The surface this binder covers, on a death domain-containing protein from the sea urchin Strongylocentrotus purpuratus, is part helix and part loop. The helices present a mix of charged side chains, many of them arginines and lysines, while a neighbouring loop offers tyrosine, threonine and valine. The binder is a 94-residue minibinder that meets this surface with its second and third helices. None of the designs here has been made or tested, and their structures and binding effects alike are computed.

The target's sequence: MLDTTVASPDKAESASPGPSASTSASSPPTDAAAAADEVSTSKARPTEESKEQHFDDILRTVAKRIHKDDEIDNLGGVLGFEPPEIQRYIHTNAKYQTVTYMGTLSMLRDWRNRTTRSEESEKLKKALIAINHRRLADDLLNDDKDS

The starting binder, which is the current lead until a candidate improves on it: DLEKFIDDLYEIILKEMNKYEADINESSDPRLRREFRYAKNDFKEAYKDFQKYQKKKKVDDSDEDIRKEMSFYRMMLRFYAEIKEILRELRALQ

The predicted pose of the binder on its target:
């Protein structure tokens, strides 16, 4: 019930450590090192996960800034939550005195999970404007920060 | 003393998260990978926010400071429970 893995690599650590020979090591070819890493794995996967994480960082920032209960209630309403749901998220915020945004962050993540990915930035921006937080919306969700 | 206990607990929980991260990252379930990344980032951000509070408080250990430290301790236990639930879901897929 335990040994589901195939492999136990090598435990053959015999007692012949010393002779490993540094005798004829004049082969200089240090090629091949540049082809391994940068090709696909880091570009394809980090790009999607980076965009996911970036938007989650935006949500965390919103949750930290929108901290008054009535503003959280207004935000949740604009995002389509029912009042009892919003109150449960607000209750989660009130449970902790030093980190007071985890409930709001959960609400925003639940909203994100039911929102079309291509619409999430625009819908969040409109929601923040609707609750009178235009500056926060512009700071976080301006498509072109090159302004 | 309570501050040292909190710091030690943070390192223990972070070590547990790091221990299982390879298994989670090798999972083909992107939801589990996302949820684990959220839990780990939330845990680290919460600790950073708590450290900012610790640097701002006075040196006297008022009852309020003790309550805030105990509240953070409970929050860390909740993060630990979250990670255990994610690991339970990983095992259920295998």
């Amino acid at each position: 019930m335990l040994d589901t893995t195939v492999a136990s690599p090598d435990k053959a650590e015999s007692a012949s450590p010393g002779p490993s020979a540094s005798t004829s090591a004049s082969s200089p070819p240090t090629d091949a090192a540049a082809a391994a890493d940068e090709v696909s794995t880091s570009k394809a996967r980090p790009t999607e996960e980076s965009k996911e994480q970036h938007f989650d960082d935006i949500l965390r920032t919103v949750a930290k800034r929108i901290h008054k209960d009535d503003e959280i209630d207004n935000l949740g309403g604009v995002l389509g939550f029912e009042p009892p749901e919003i109150q449960r998220y607000i209750h989660t915020n009130a449970k902790y005195q030093t980190v007071t945004y985890m409930g709001t962050l959960s609400m925003l993540r639940d909203w994100r999970n039911r929102t079309t990915r291509s619409e999430e930035s625009e819908k969040l921006k409109k929601a923040l404007i609707a609750i009178n937080h235009r500056r926060l919306a512009d700071d976080l969700l301006n498509d072109d920060k090159d302004s | 003393d309570l501050e040292k206990f909190i710091d030690d607990l943070y390192e223990i929980i972070l070590k547990e998260m790091n221990k299982y991260e390879a298994d989670i990252n090798e999972s083909s379930d992107p939801r589990l990978r996302r949820e684990f990344r959220y839990a780990k980032n939330d845990f680290k951000e919460a600790y950073k926010d708590f450290q900012k509070y610790q640097k701002k408080k006075k040196v006297d250990d008022s009852d309020e400071d003790i309550r805030k430290e105990m509240s953070f301790y409970r929050m860390m236990l909740r993060f630990y429970a979250e990670i255990k639930e994610i690991l339970r879901e990983l095992r259920a897929l295998q």

Every substitution is in the binder, and the first candidate is Tyr38Phe + Glu45Arg + Arg74Lys. Tyr38 rests against the target's Asp56 and Arg109, Glu45 lies along its Arg60 and forms a salt bridge with its Lys64, and Arg74 grazes its Tyr96. Once these are introduced, the predicted interaction weakens sharply, and no reliable binding position emerges. Putting arginine beside two positive target residues is a plausible cause, though the three changes cannot be separated.

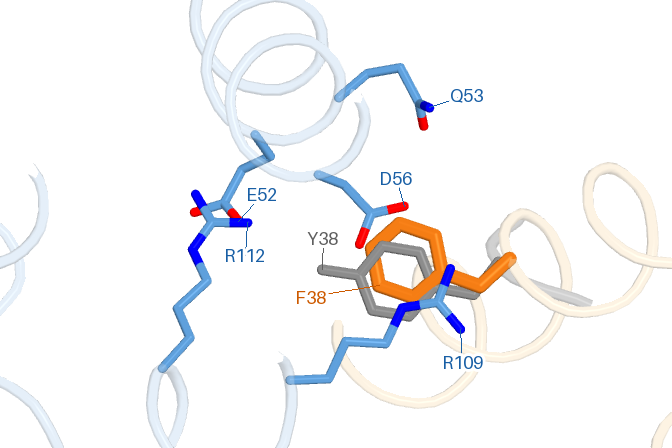
Tyr38Phe overlaid near the target's Asp56 and Arg109, with the old side chain gray, the new one orange and target residues blue. The close-ups each come from a single predicted structure, whose polar contacts are dashed; the text follows the consensus of the predictions, so the two can differ.

Next comes Arg37Glu + Tyr38Gln + Ala46Glu. Arg37 pairs with the target's Glu49, Tyr38 leans on its Asp56 and Arg109, and Ala46 sits against its Val99. With these substitutions, the modelled complex is much weaker and has no trustworthy arrangement. Each could contribute: one reverses a paired charge, one removes an aromatic ring, and one puts a charge beside a hydrophobic group.

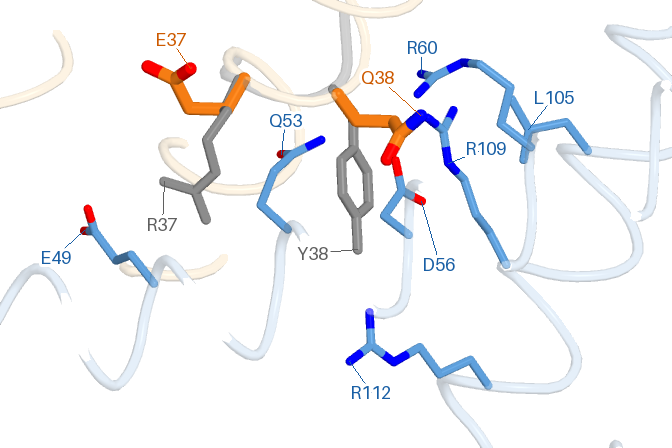
Tyr38Gln and Arg37Glu overlaid near the target's Glu49, Asp56 and Arg109.

Asn25Glu + Asn41Thr + Ser71Gly changes two residues with faint contacts, Asn25 by the target's Arg45 and Asn41 by its Gln53 and Arg60, along with Ser71, which hydrogen-bonds to the backbone of target Gln97. This variant gives roughly the same predicted affinity and is not kept. The binder sits differently, with Glu25 making no lasting contact and Thr41 and Gly71 only skimming the target. The serine's bond seems dispensable here, unless other changes offset its loss.

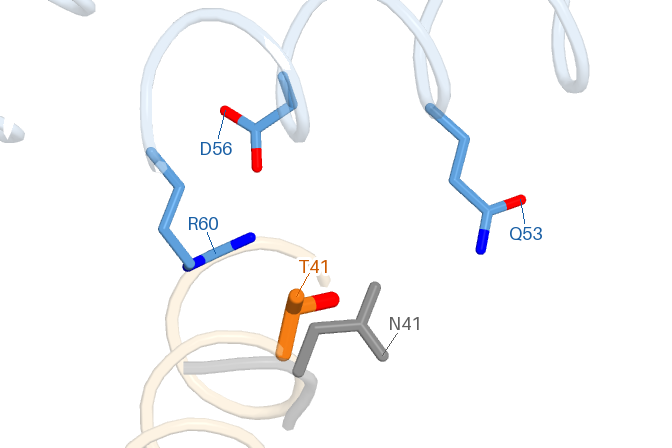
Asn41Thr beside the target's Gln53, Asp56 and Arg60.

Arg67Gln replaces an arginine that only brushes the target's Gln97. Once it is introduced, the computed interaction persists essentially unaltered. The binder takes a different position, but the glutamine brushes the same residue, suggesting that the positive charge adds little.

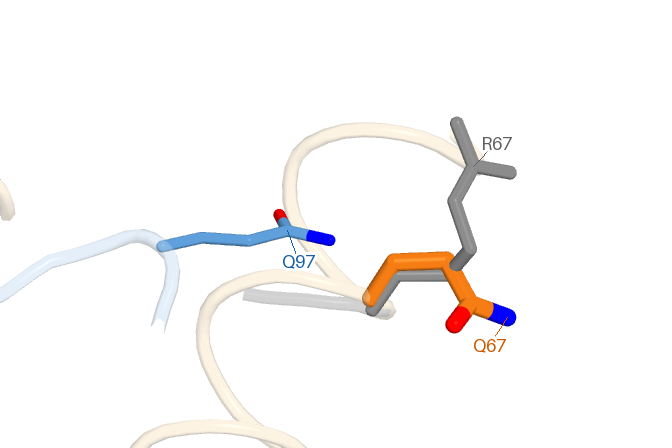
Arg67Gln and the target's Gln97, with the two binders superposed.

In Ala46Arg + Asp49Ser + Arg74Lys, the alanine being replaced touches the target's Val99, the aspartate pairs with its Lys64 and hydrogen-bonds to its Tyr101, and the arginine grazes its Tyr96. The complex is predicted to be far weaker, with no dependable placement of the binder. A long positive side chain may fit poorly beside Val99, and losing a nearby acid could compound the problem.

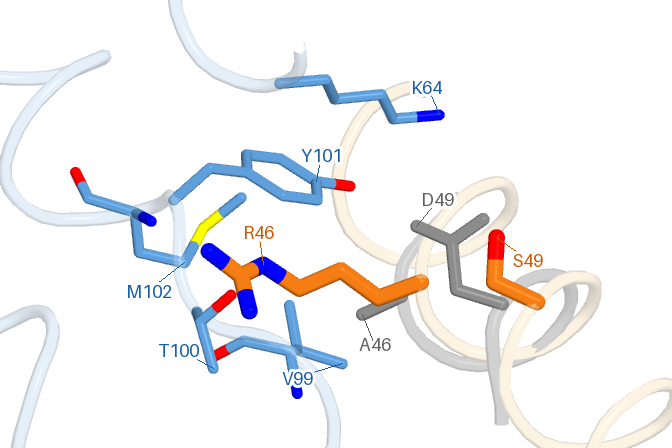
Ala46Arg and Asp49Ser overlaid near the target's Lys64, Val99 and Tyr101.

Arg67Glu reverses the charge on the arginine at the edge of target Gln97. Predicted affinity stays about level. The glutamate still just reaches Gln97, while a shift of the binder takes its Phe50 off the target's Thr98. With positive, neutral and negative residues faring alike, position 67 looks indifferent to charge.

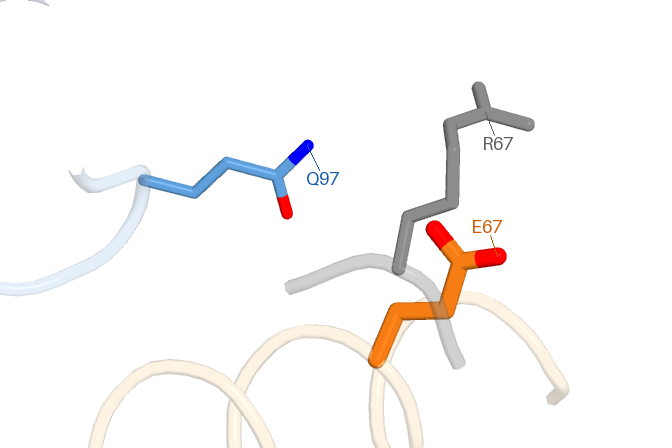
Arg67Glu beside the target's Gln97.

Asp42Pro + Glu45Ser + Ala46Ile alters the middle of the second helix. Asp42 forms salt bridges with the target's Arg60 and Arg109 and touches its Met102, though it also lies near its like-charged Asp56. Glu45 pairs with target Lys64, and Ala46 meets target Val99. Once all three are replaced, the modelled interaction weakens greatly, leaving no credible bound structure. Two acids facing a positive patch are gone, and proline tends to disrupt a helix, so there are several likely causes.

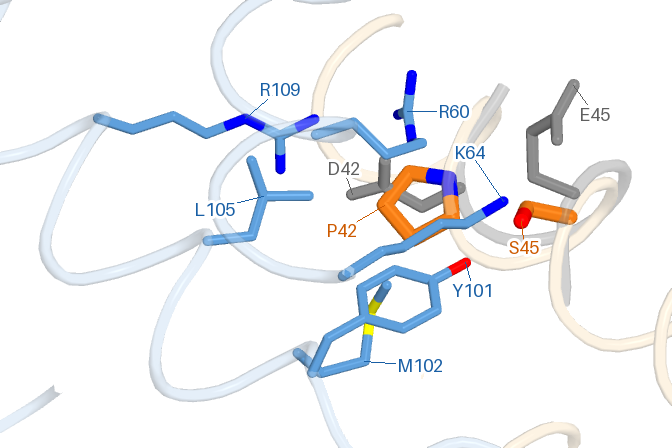
Asp42Pro and Glu45Ser overlaid near the target's Arg60, Lys64 and Arg109.

Asp49Tyr acts alone on the aspartate that engages the target's Lys64 and Tyr101. When it is introduced, the predicted complex is weaker. The binder settles differently, with the tyrosine against target Val99 and Tyr101. The added packing apparently does not repay the lost polar bonds or the cost of accommodating a large ring.

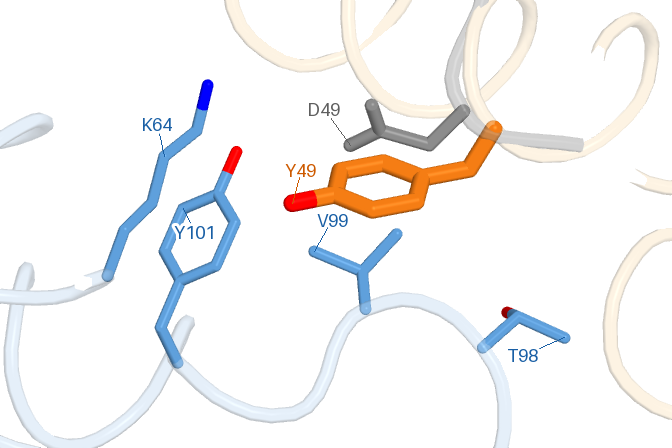
Asp49Tyr near the target's Lys64, Val99 and Tyr101, with the two binders superposed.

Arg78Asp changes a third-helix arginine that sits close to the target's Lys95, another positive residue. This variant brings a large gain in predicted affinity and becomes the current lead. The binder shifts, and Asp78 forms a salt bridge with Lys95 and a hydrogen bond to target Tyr96. The likely reason is that a single substitution both removes a repulsion and supplies an attraction.

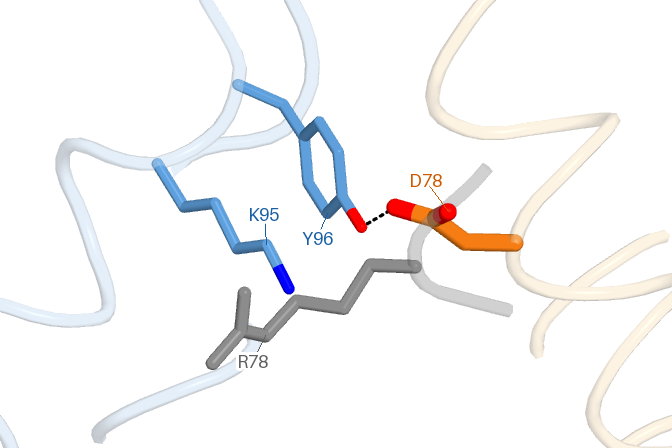
Arg78Asp beside the target's Lys95 and Tyr96.

On that background comes Pro30Lys + Asn41Ser + Ala46Val. Pro30 has no regular target contact, Asn41 now hydrogen-bonds to the target's Gln53, and Ala46 still rests on its Val99. Once the three are introduced, the computed interaction strengthens greatly, and this candidate becomes the current lead, with Asp78 retained.

Ser41 hydrogen-bonds to both Gln53 and Arg60 of the target, whereas Val46 only grazes Val99 and Lys30 makes no lasting contact. The binder also shifts, so that its Glu64 bonds to target Gln97 and its Ser71 to the backbone and side chain of target Thr98. In exchange, its Asp49 lets go of target Lys64 and Tyr101, and its Phe50 leaves Thr98. The new hydrogen bonds may explain the gain, but no single substitution can take the credit.

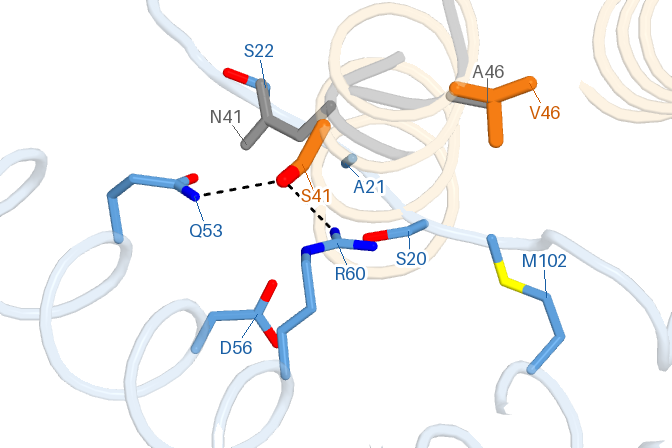
Asn41Ser and Ala46Val near the target's Gln53, Arg60 and Met102, with the two binders superposed.

The next candidate is Tyr38Phe + Lys68Tyr + Tyr73Glu. In the current lead, Tyr38 lies against the target's Ser20, Asp56 and Arg109, Lys68 rests on its Thr98, and Tyr73 has no consistent target contact. With these changes, the complex is expected to be much weaker. Phe38 keeps Asp56 and Arg109 but not Ser20, Tyr68 still meets Thr98, and Glu73 stays clear of the target. A shift also costs binder Glu64 its bond to Gln97 and Ser71 its bonds to Thr98. Those losses may matter, though it is unclear which substitution causes them.

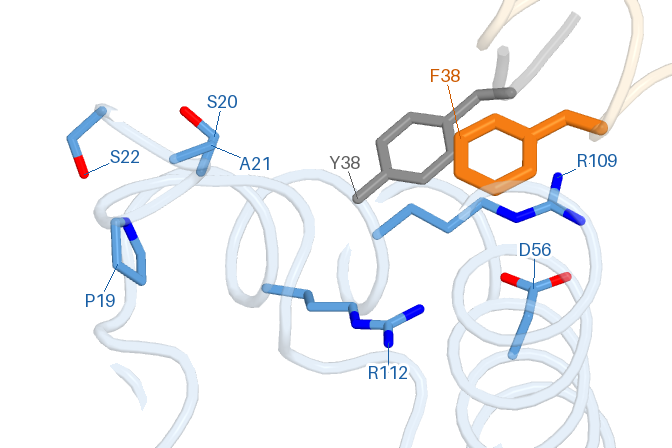
Tyr38Phe among the target's Ser20, Asp56 and Arg109.

Met75Ala shortens a side chain that spans the target's Tyr96 and Val99. The result is a loss of predicted affinity. Alanine reaches only Tyr96, and although the shifted binder brings its Lys30 against target Glu38 and its Phe79 against target Met102, that does not compensate. Methionine's length probably lets it cover a hydrophobic patch that a methyl group cannot.

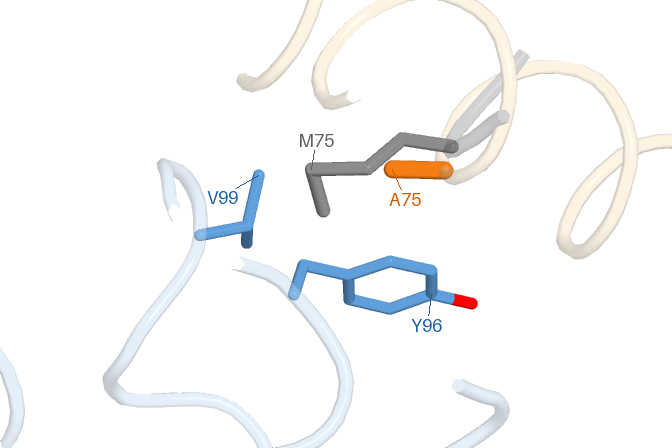
Met75Ala beside the target's Tyr96 and Val99, with the two binders superposed.

Arg33Lys + Glu35Arg + Asp42Thr combines two positions that have no persistent target contact with Asp42, which bridges the target's Arg60 and Arg109 and touches its Met102. Once these are introduced, the predicted interaction weakens severely, and the binder has no convincing placement. The aspartate is the main suspect, since threonine cannot form its salt bridges, although Glu35Arg also adds positive charge to a helix facing arginines.

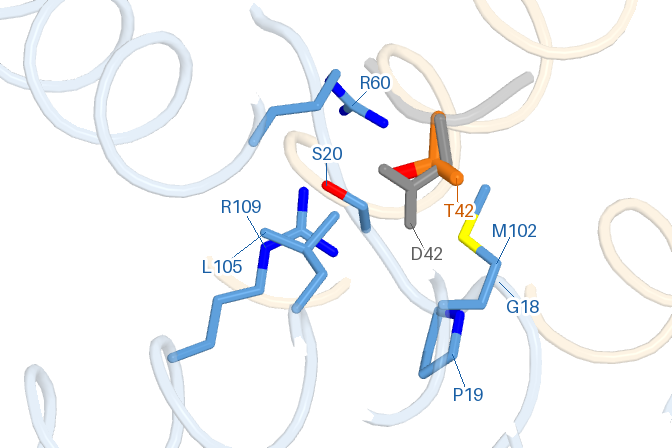
Asp42Thr overlaid near the target's Arg60, Met102 and Arg109.

Arg33Lys + Arg37Gln + Glu45Asp again changes the unengaged Arg33, together with Arg37, now paired with the target's Glu52, and Glu45, which meets its Arg60 and Lys64. The modelled complex is far weaker. The binder sits differently, and neither Lys33 nor Gln37 holds a target contact. Asp45 keeps both of the glutamate's partners and adds a hydrogen bond to target Tyr101. The missing salt bridge at 37 is thus the more visible explanation, though the shorter acid may help move the binder.

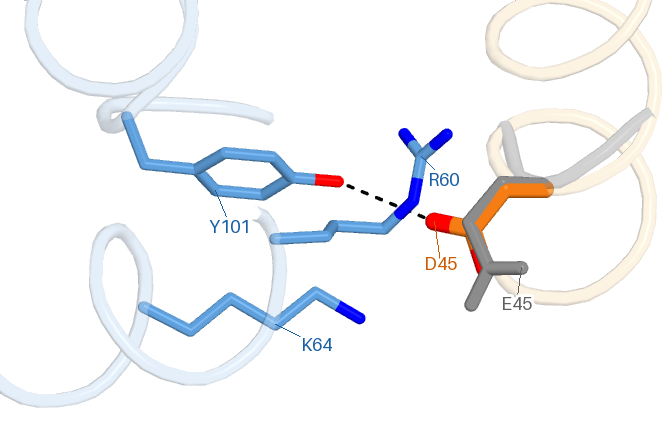
Glu45Asp near the target's Arg60, Lys64 and Tyr101, with the two binders superposed.

Glu64Gln neutralizes the binder glutamate that hydrogen-bonds to the target's Gln97. Predicted affinity is about the same, and the current lead stays. After a shift, the glutamine only skims Gln97, so this particular bond appears to be worth little.

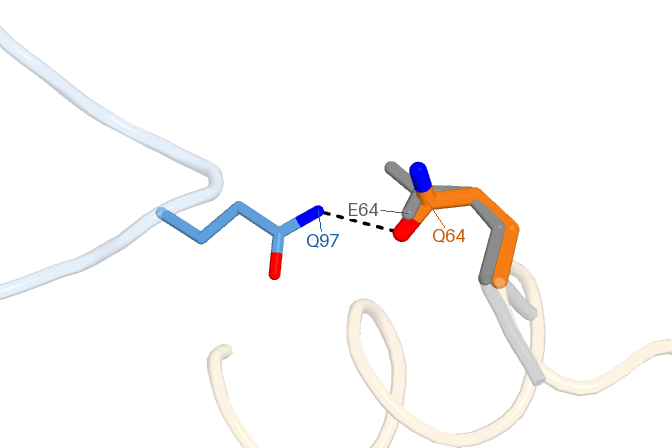
Glu64Gln and the target's Gln97, with the two binders superposed.

Tyr38Glu replaces the ring lying against the target's Ser20, Asp56 and Arg109, with nothing else changed. Once it is introduced, the computed interaction weakens drastically, and no reliable bound arrangement remains. Glutamate might seem a good partner for Arg109, but it gives up the ring's broad packing surface and brings a negative charge near Asp56. Both probably count against it.

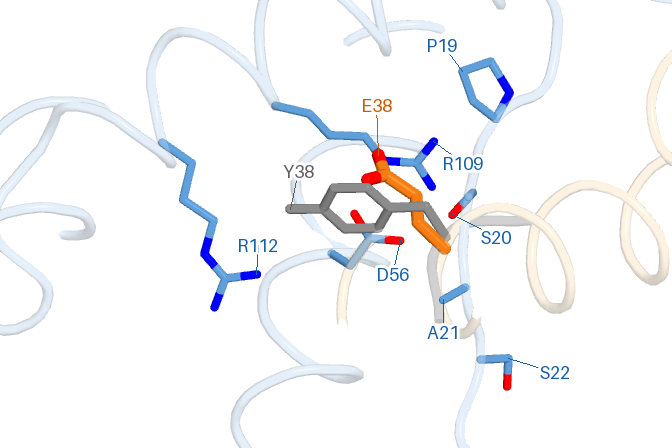
Tyr38Glu overlaid near the target's Ser20, Asp56 and Arg109.

Arg88Lys changes a residue late in the third helix that has no regular contact with the target. The predicted complex is essentially no different. The binder shifts, but the lysine is just as unengaged, as might be expected when charge is preserved outside the interface.

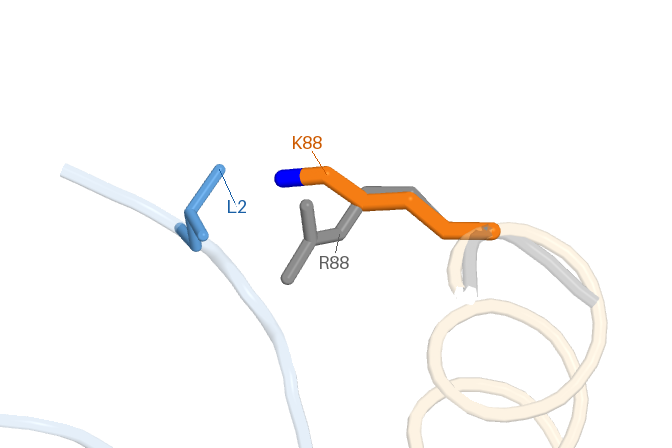
Arg88Lys and the target's Leu2, with the two binders superposed.

In Glu21Asp + Tyr38Ile + Phe72Leu, Glu21 has no lasting target contact, Tyr38 meets the target's Ser20, Asp56 and Arg109, and Phe72 rests on its Thr98. This variant shows a large loss of predicted affinity, with no dependable position for the binder. Two aromatic rings give way to smaller side chains, which may leave gaps, though the result cannot be assigned to either.

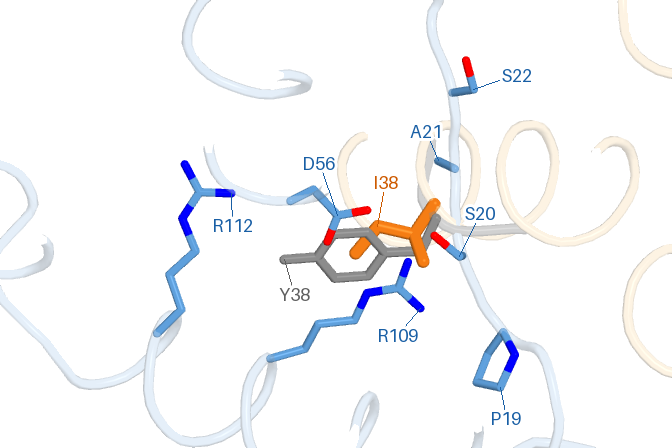
Tyr38Ile overlaid near the target's Ser20, Asp56 and Arg109.

The best design overall is therefore Pro30Lys + Asn41Ser + Ala46Val + Arg78Asp. It is predicted to bind far better than the starting design, with a confidently modelled interface.

Its sequence: DLEKFIDDLYEIILKEMNKYEADINESSDKRLRREFRYAKSDFKEVYKDFQKYQKKKKVDDSDEDIRKEMSFYRMMLDFYAEIKEILRELRALQ

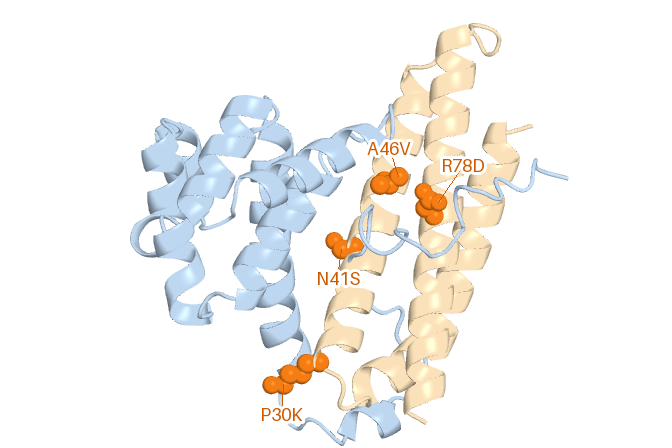
The whole final complex, with the target pale blue, the binder pale orange and the side chains that differ from the start as orange spheres.

On the binder's second helix, the predictions favor charges matched to the target: Asp42 between the target's Arg60 and Arg109, Glu45 by its Lys64, and Arg37 opposite its Glu52. They also favor Tyr38 against target Ser20, Asp56 and Arg109. Every candidate that replaces one of these four does much worse, although only Tyr38Glu isolates a position. A small hydrogen-bonding serine suits position 41, with the caveat that it arrives together with Lys30 and Val46.

On the third helix, the clearest preference is for aspartate at 78, facing the target's Lys95 and Tyr96. A long hydrophobic side chain is favored at 75, over target Tyr96 and Val99, while Lys68, Ser71 and Phe72 gather around target Thr98, their individual worth untested. Binder positions 64, 67 and 88 tolerate the substitutions tried.

The predictions argue against placing positive charge opposite the target's lysines and arginines, removing the acids at 42 and 45, giving up the tyrosine at 38, trimming Met75 or putting a bulky ring at 49. They favor a binder that answers the charges on the target's helices while staying closely packed against its loop from Tyr96 to Val99.